The target was a bacterial HEPN domain-containing protein, possibly a single domain of it.

Target sequence: MNEKIEIVKAWIIKADHDLGTAKITYLHIPEYRDTIAFHCQQAVEKYLKAYLYHLEIVFNKSHDLIYLLDLISQQDLFSKEWYDKASSIQNYSVQLRYPNIVIELSDLEIQNSLKIAKEFRDLIIKKLNYNVEFNPIIN

Its site comprised a helical surface (Ile66, Asp70, Lys80, Glu81, Tyr83, Asp84, Ser87, Gln90, Asn91 and Val94) and adjoining loops (Asp64, Leu77 to Ser79, and Tyr98 to Ile103). The binder was a 68-residue minibinder with two helices.

Starting sequence: MKEEILDFLADAWHFSRAAAARIVELLDEYDREHGPSPEVDEAIRSVHRAKSKIYREIQATYRKVEAL

The predicted pose of the binder on its target:
Amino acid sequence: MNEKIEIVKAWIIKADHDLGTAKITYLHIPEYRDTIAFHCQQAVEKYLKAYLYHLEIVFNKSHDLIYLLDLISQQDLFSKEWYDKASSIQNYSVQLRYPNIVIELSDLEIQNSLKIAKEFRDLIIKKLNYNVEFNPIIN
Amino acid sequence: MKEEILDFLADAWHFSRAAAARIVELLDEYDREHGPSPEVDEAIRSVHRAKSKIYREIQATYRKVEAL
């Protein structure tokens, strides 16, 4: 049995918990926009770390999605569209604690965050090509 | 004084985001006029990389000034 596959699956499960939290929060308390965006960013971070583990690429503890994409590019170069998507999620999830820099997030931007996080999930699961079913994310 | 320093740091971050967005727009236009190229794709990735580095440094500086 491949211990690596179990660790990769564990990263995916943790990422799914973040995306699920974002989706449930959006459904019930959509006003918590910074929290929703934070969990979308956290989900993408973990999906990318799962893929890095699969590729056997060492990574530092980092919340920088562009750094993670650059590491992945050693073996699998993502197109500019994915860099655009990762950068936008990081913009939405910025947690600076001062009012003059906080970007007010629109409902559309939150919907885009959820969409982007799902797109990264689907891409990473496809690239992993594991014959495994991941739990569905609660509606 | 401290508040003014923090305000300028926030402005620097907003300006860096706006500059990055504009540069990507221009690079995308260059692609449309000359056809897609790996060099332009890498330039766009490099712009995102630069923005991320600037953000990290501004955030780190902001936290240090805030703690004064």

All structures and binding effects here came from computation rather than measurement. Each mutant was built on and compared with the reference, the best design up to that point.

The first mutant carried R63D in helix 2. Arg63 had no assignable contacts, because the starting design could not be placed reliably on the target. The predicted interaction gained strength, and this mutant became the reference. Asp63 lay against target Tyr98 and hydrogen-bonded to it. Removing a positive charge near target Arg97 may also have helped.

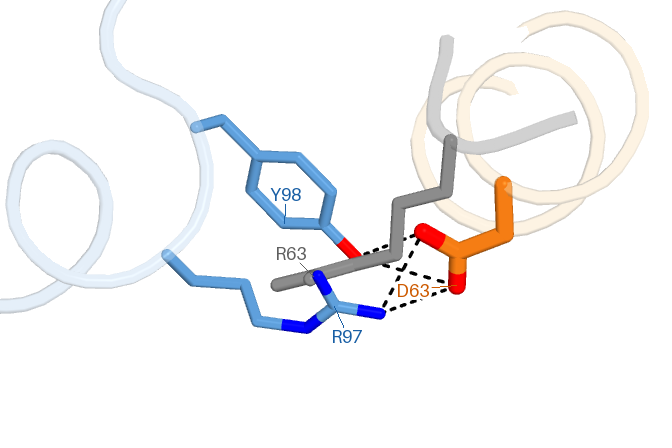
R63D beside target Arg97 and Tyr98, with the old side chain gray, the new one orange and target residues blue. Here and below, any dashes link polar atoms that lie close in one sampled model; a bond that most other predictions lack is treated as absent in the text.

D7T/H14M altered helix 1, where Asp7 hydrogen-bonded to target Asn100 and His14 to the backbone of target Val102. Introducing the pair left predicted binding about steady, and the reference stayed. Neither new residue held a lasting contact, and binder Ala10, Trp13 and Tyr55 lost some packing. New contacts from binder Arg17 and Lys51 to target Asn91 perhaps compensated.

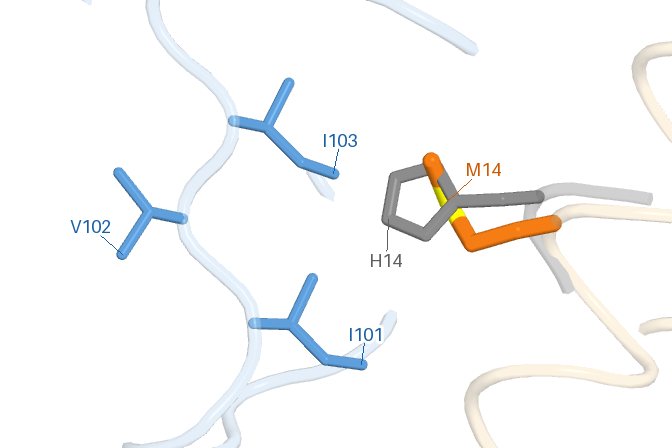
H14M beside target Ile101, Val102 and Ile103.

D31E/Q59E replaced Asp31 in helix 1, salt-bridged to target Lys80, and Gln59 in helix 2, which rested on target Tyr98. This mutant showed improved binding in the model and became the reference. Both glutamates kept those interactions, while binder Arg45 lost a hydrogen bond to the backbone of target Phe78. The contacts did not explain the gain.

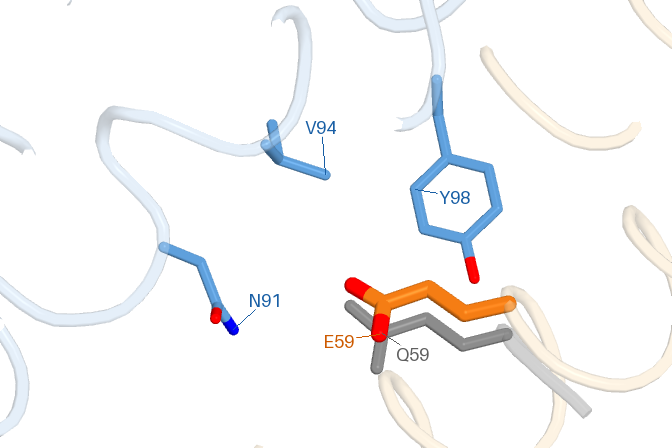
Q59E beside target Asn91, Val94 and Tyr98.

R45H replaced a helix 2 arginine that leaned on target Tyr83. With it, the binder was expected to bind far less tightly, and Arg45 stayed. No reliable binding arrangement emerged. Histidine, shorter and mostly uncharged, probably could not match arginine's reach along this surface.

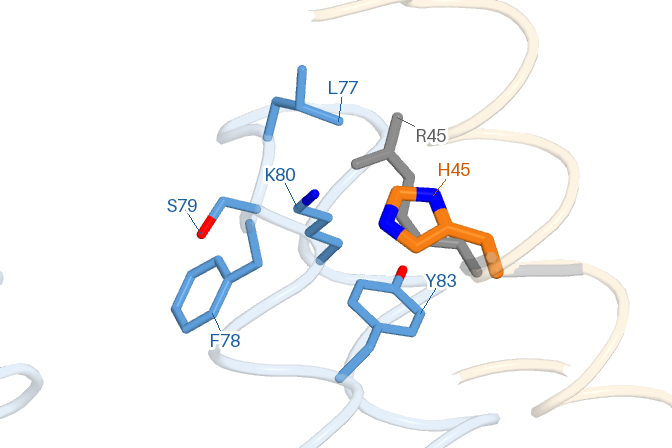
R45H beside target Leu77 to Lys80 and Tyr83.

K51F changed a helix 2 lysine that hydrogen-bonded to target Ser87. The computed interaction lost much of its strength against the reference, so Lys51 was kept. The mutant could not be placed with confidence, plausibly because a bulky ring unable to donate a hydrogen bond suited this polar spot poorly.

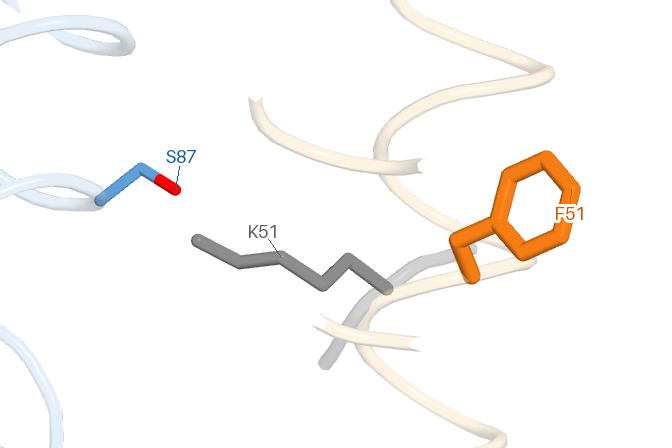
K51F, laid onto the reference's pose, beside target Ser87.

D7T was then tried alone, again replacing the helix 1 partner of target Asn100. Predicted binding held roughly steady, and Asp7 remained. Thr7 made no persistent contact, and binder Ala10 slipped off Asn100, suggesting that these interactions contributed little.

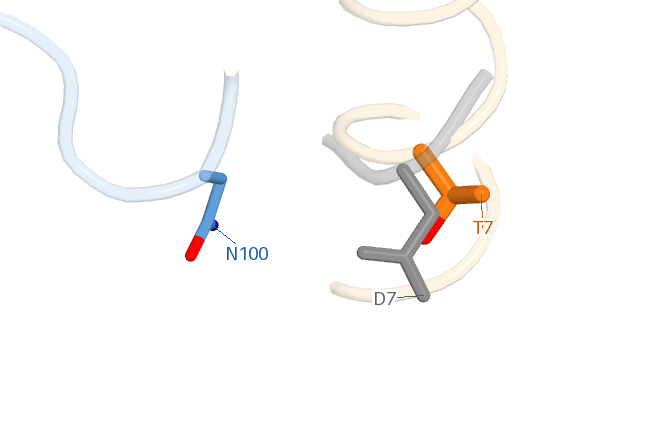
D7T beside target Asn100.

D28Y replaced a helix 1 aspartate that formed a salt bridge with target Lys80 and sat close to target Asp84. The mutant showed improved predicted binding and became the reference. Tyr28 packed against both residues and hydrogen-bonded to Asp84, while binder Arg45 gained contact with Lys80. Better packing and relief of repulsion between the aspartates probably outweighed the lost salt bridge.

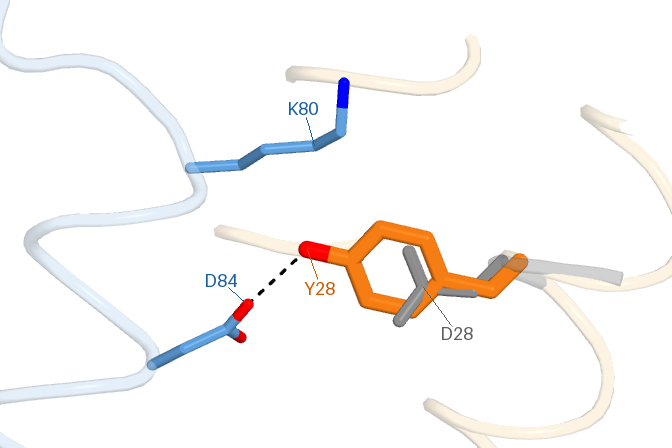
D28Y beside target Lys80 and Asp84.

Y55Q/R56N changed neighbours in helix 2: Tyr55 lay against target Asn91, and Arg56 formed a salt bridge with target Asp64. With this pair, the binder was expected to bind more tightly, and both were carried forward. Gln55 only grazed Asn91, and Asn56 hydrogen-bonded to Asp64. Binder Arg17 reached target Asn91 and Ile103, and binder Lys51 bonded to Asn91, while helix 1 let go of target Asn100. Smaller side chains may have let the binder settle differently, though neither substitution could be credited alone.

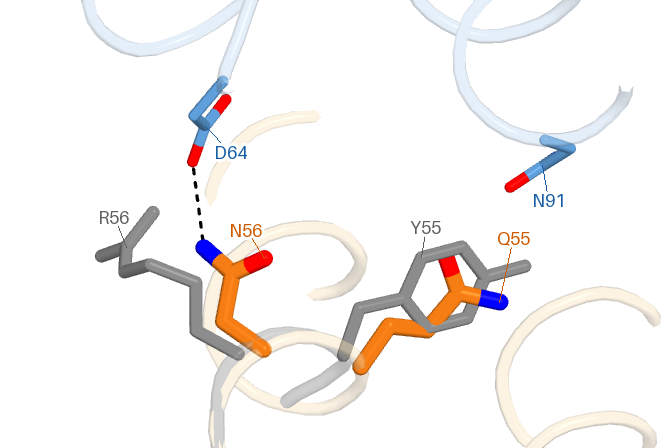
Y55Q/R56N beside target Asp64 and Asn91.

E31L/E59Y replaced the binder's Glu31, salt-bridged to target Lys80, and Glu59, which touched target Tyr98. The modelled interaction gained strength, making this mutant the reference. Leu31 packed against Lys80, and Tyr59 spread across target Val94, Tyr98 and Ile101. Binder Asp7 and Ala10 regained target Asn100, while binder Arg17 left target Ile103. The pair probably buried more nonpolar surface, including the lysine's hydrocarbon stem.

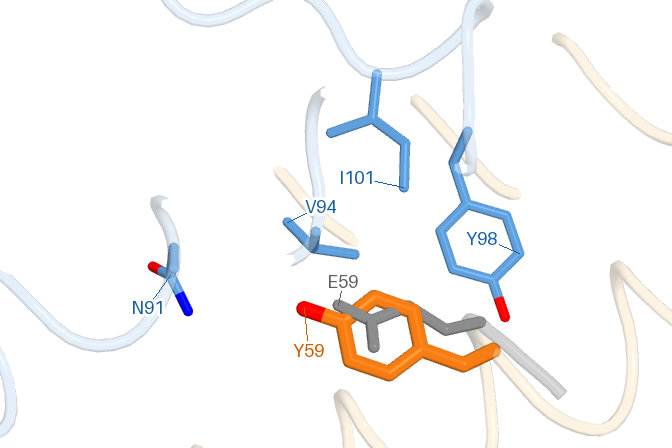
E59Y beside target Asn91, Val94, Tyr98 and Ile101.

R45V/S52Y altered helix 2. Arg45 lay along target Leu77, Lys80 and Tyr83, while Ser52 touched target Ile66 and hydrogen-bonded to target Gln90. Introducing the pair gave much looser predicted binding, and it was dropped. Val45 fell short of Leu77, Tyr52 traded the serine's partners for target Asp64, and binder Leu31 lost Lys80. Lost reach at position 45, added bulk at 52, or both could have been responsible.

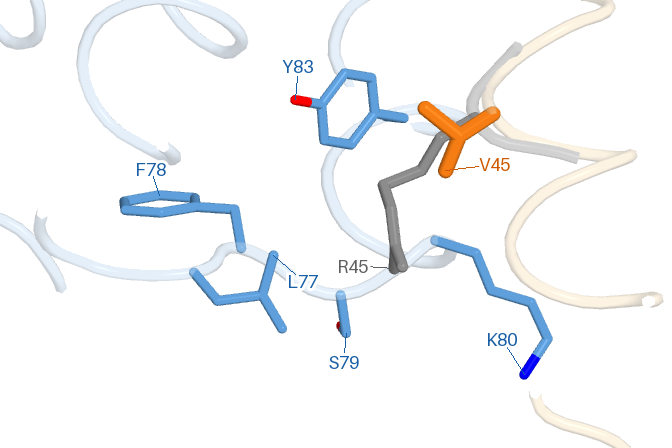
R45V beside target Leu77 to Lys80 and Tyr83.

L31K/D63F replaced the binder's Leu31, resting on target Lys80, and Asp63, hydrogen-bonded to target Tyr98. This mutant showed greatly reduced binding in the model and was not kept. Lys31 put a positive charge beside Lys80, and Phe63 found no stable partner. Repulsion was a likely contributor, though the two effects were not separated.

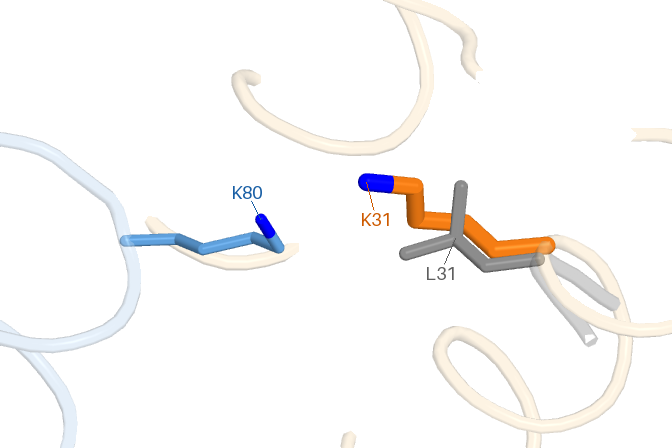
L31K beside target Lys80.

Q55N shortened a helix 2 glutamine that by then hydrogen-bonded to target Asn91. The binder was expected to bind about as tightly as before, and Gln55 stayed. Asn55 made no lasting contact, while binder Glu3 gained a hydrogen bond to target Asn100. Either the lost bond mattered little or the new one offset it.

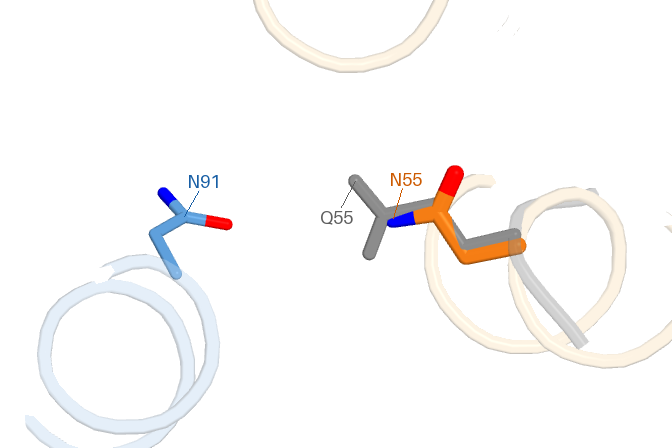
Q55N beside target Asn91.

W13F/S52K changed both helices. Trp13 covered target Asn91, Val94, Ile101 and Ile103, and Ser52 met target Ile66 and Gln90. The predicted interaction lost a great deal of strength, and the reference stood. With no dependable placement, new contacts could not be read. Phenylalanine may have covered too little of the nonpolar patch, or lysine may have crowded the serine's place.

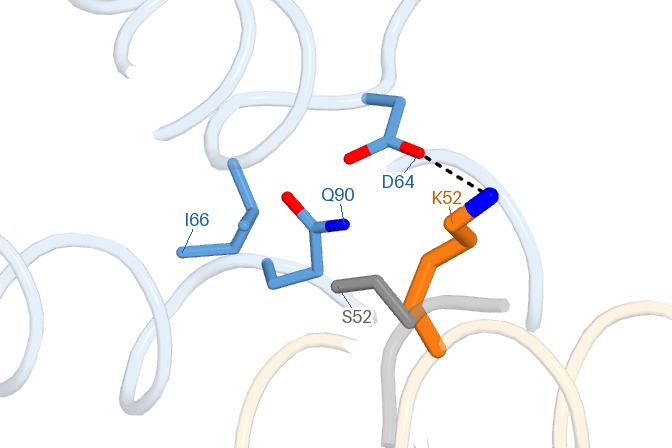
S52K beside target Asp64, Ile66 and Gln90.

Y28R/L31Q altered helix 1, where Tyr28 engaged target Lys80 and Asp84, and Leu31 also touched Lys80. Introducing it led to looser predicted binding, so it was set aside. Arg28 formed a salt bridge with Asp84 but brought like charge against Lys80, which Gln31 scarcely reached. Binder Ala10 also lost target Asn100. As with the earlier aspartate, a charge at position 28 probably attracted one target neighbour while repelling the other.

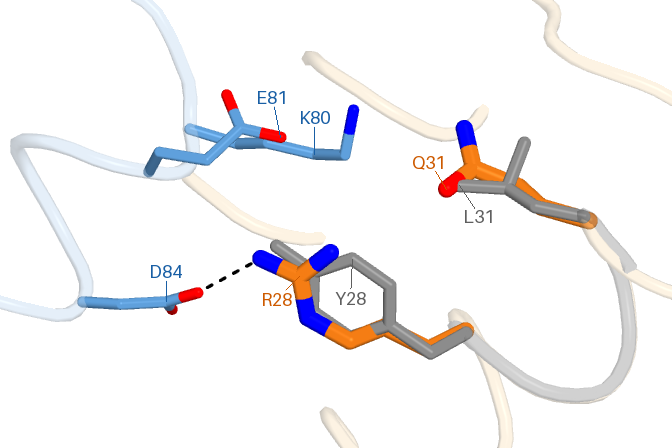
Y28R/L31Q beside target Lys80, Glu81 and Asp84.

Y59F/D63T replaced the binder's Tyr59, lying on target Val94, Tyr98 and Ile101, and Asp63, bonded to that same Tyr98. The mutant showed essentially unchanged predicted binding, and the reference was retained. Phe59 kept the same packing, while Thr63 only brushed Tyr98. This suggested that the ring at 59 sufficed without its hydroxyl, and that the Asp63 hydrogen bond was dispensable.

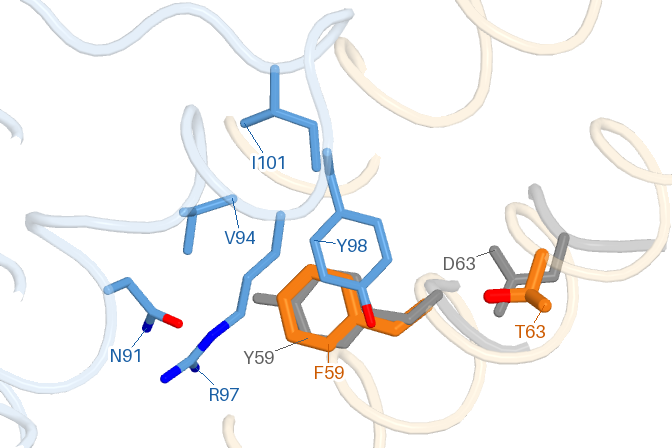
Y59F/D63T beside target Val94, Arg97, Tyr98 and Ile101.

H48V/D63T combined the same replacement of Asp63 with a substitution in the middle of helix 2. His48 nestled among target Ile66, Tyr83, Asp84 and Ser87, hydrogen-bonding to Asp84 and Ser87. With these substitutions, the binder was expected to bind far less tightly, and neither was adopted. No trustworthy complex emerged. Since D63T had been tolerated alongside Y59F, the likelier cause was Val48, which offered neither a ring nor side-chain hydrogen bonds.

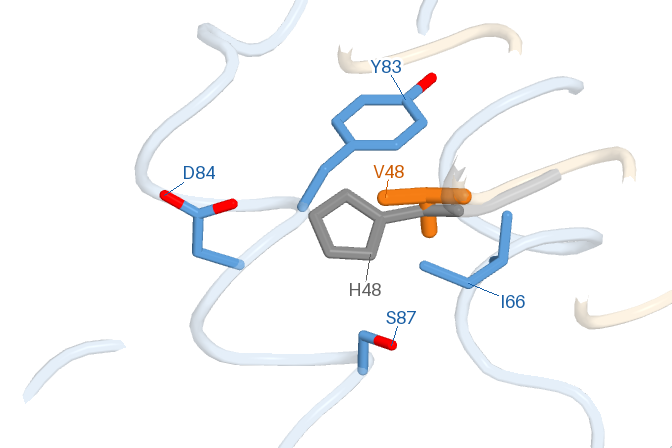
H48V, laid onto the reference's pose, beside target Ile66, Tyr83, Asp84 and Ser87.

L31E/R45T replaced the binder's Leu31, on target Lys80, and Arg45, on target Leu77, Lys80 and Tyr83. The computed interaction lost strength against the reference, which stayed. Glu31 restored the salt bridge to Lys80, but Thr45 missed Leu77, and binder Ala10 lost target Asn100. The salt bridge apparently could not make up for reduced packing.

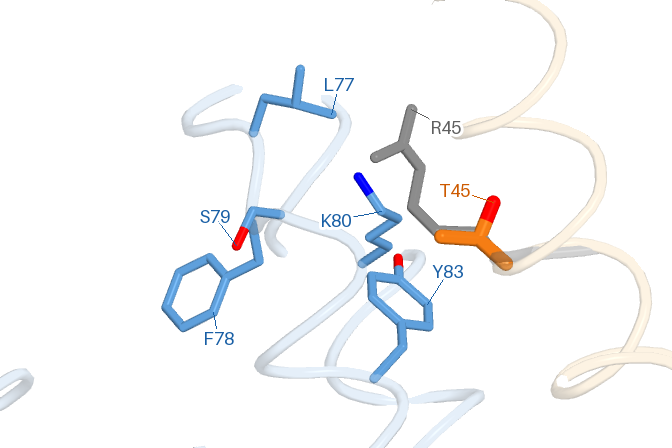
R45T beside target Leu77 to Lys80 and Tyr83.

The best design overall was the reference established by E31L/E59Y. It carried D28Y/D31L/Y55Q/R56N/Q59Y/R63D relative to the start, had a confidently modelled interface, and was predicted to bind far better.

Final sequence: MKEEILDFLADAWHFSRAAAARIVELLYEYLREHGPSPEVDEAIRSVHRAKSKIQNEIYATYDKVEAL

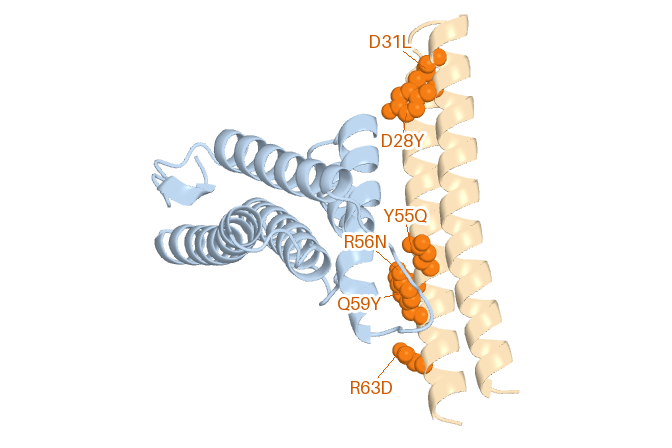
The final complex, with the target pale blue, the binder pale orange and side chains that differ from the start as orange spheres.

The predictions favored a binder whose second helix offered a long arginine at 45 along target Leu77, Lys80 and Tyr83, a histidine at 48 bonding to target Asp84 and Ser87, and a lysine at 51 for that same serine. Around target Lys80 they favored uncharged packing, from tyrosine at 28 and probably leucine at 31. Paired substitutions gave less direct support for a small serine at 52, amides at 55 and 56, and aromatic cover of target Val94 and Ile101 by tryptophan at 13 and tyrosine or phenylalanine at 59. Salt bridges from binder Asp41 to target Lys80 and from binder Arg49 to target Asp70 were present but untested, while binder positions 7 and 14 appeared tolerant. The predictions argued against shortening residue 45, placing phenylalanine at 51 or arginine at 63, and putting either charge at 28. Less certainly, they also disfavored lysine at 31, valine at 48 and bulky side chains at 52.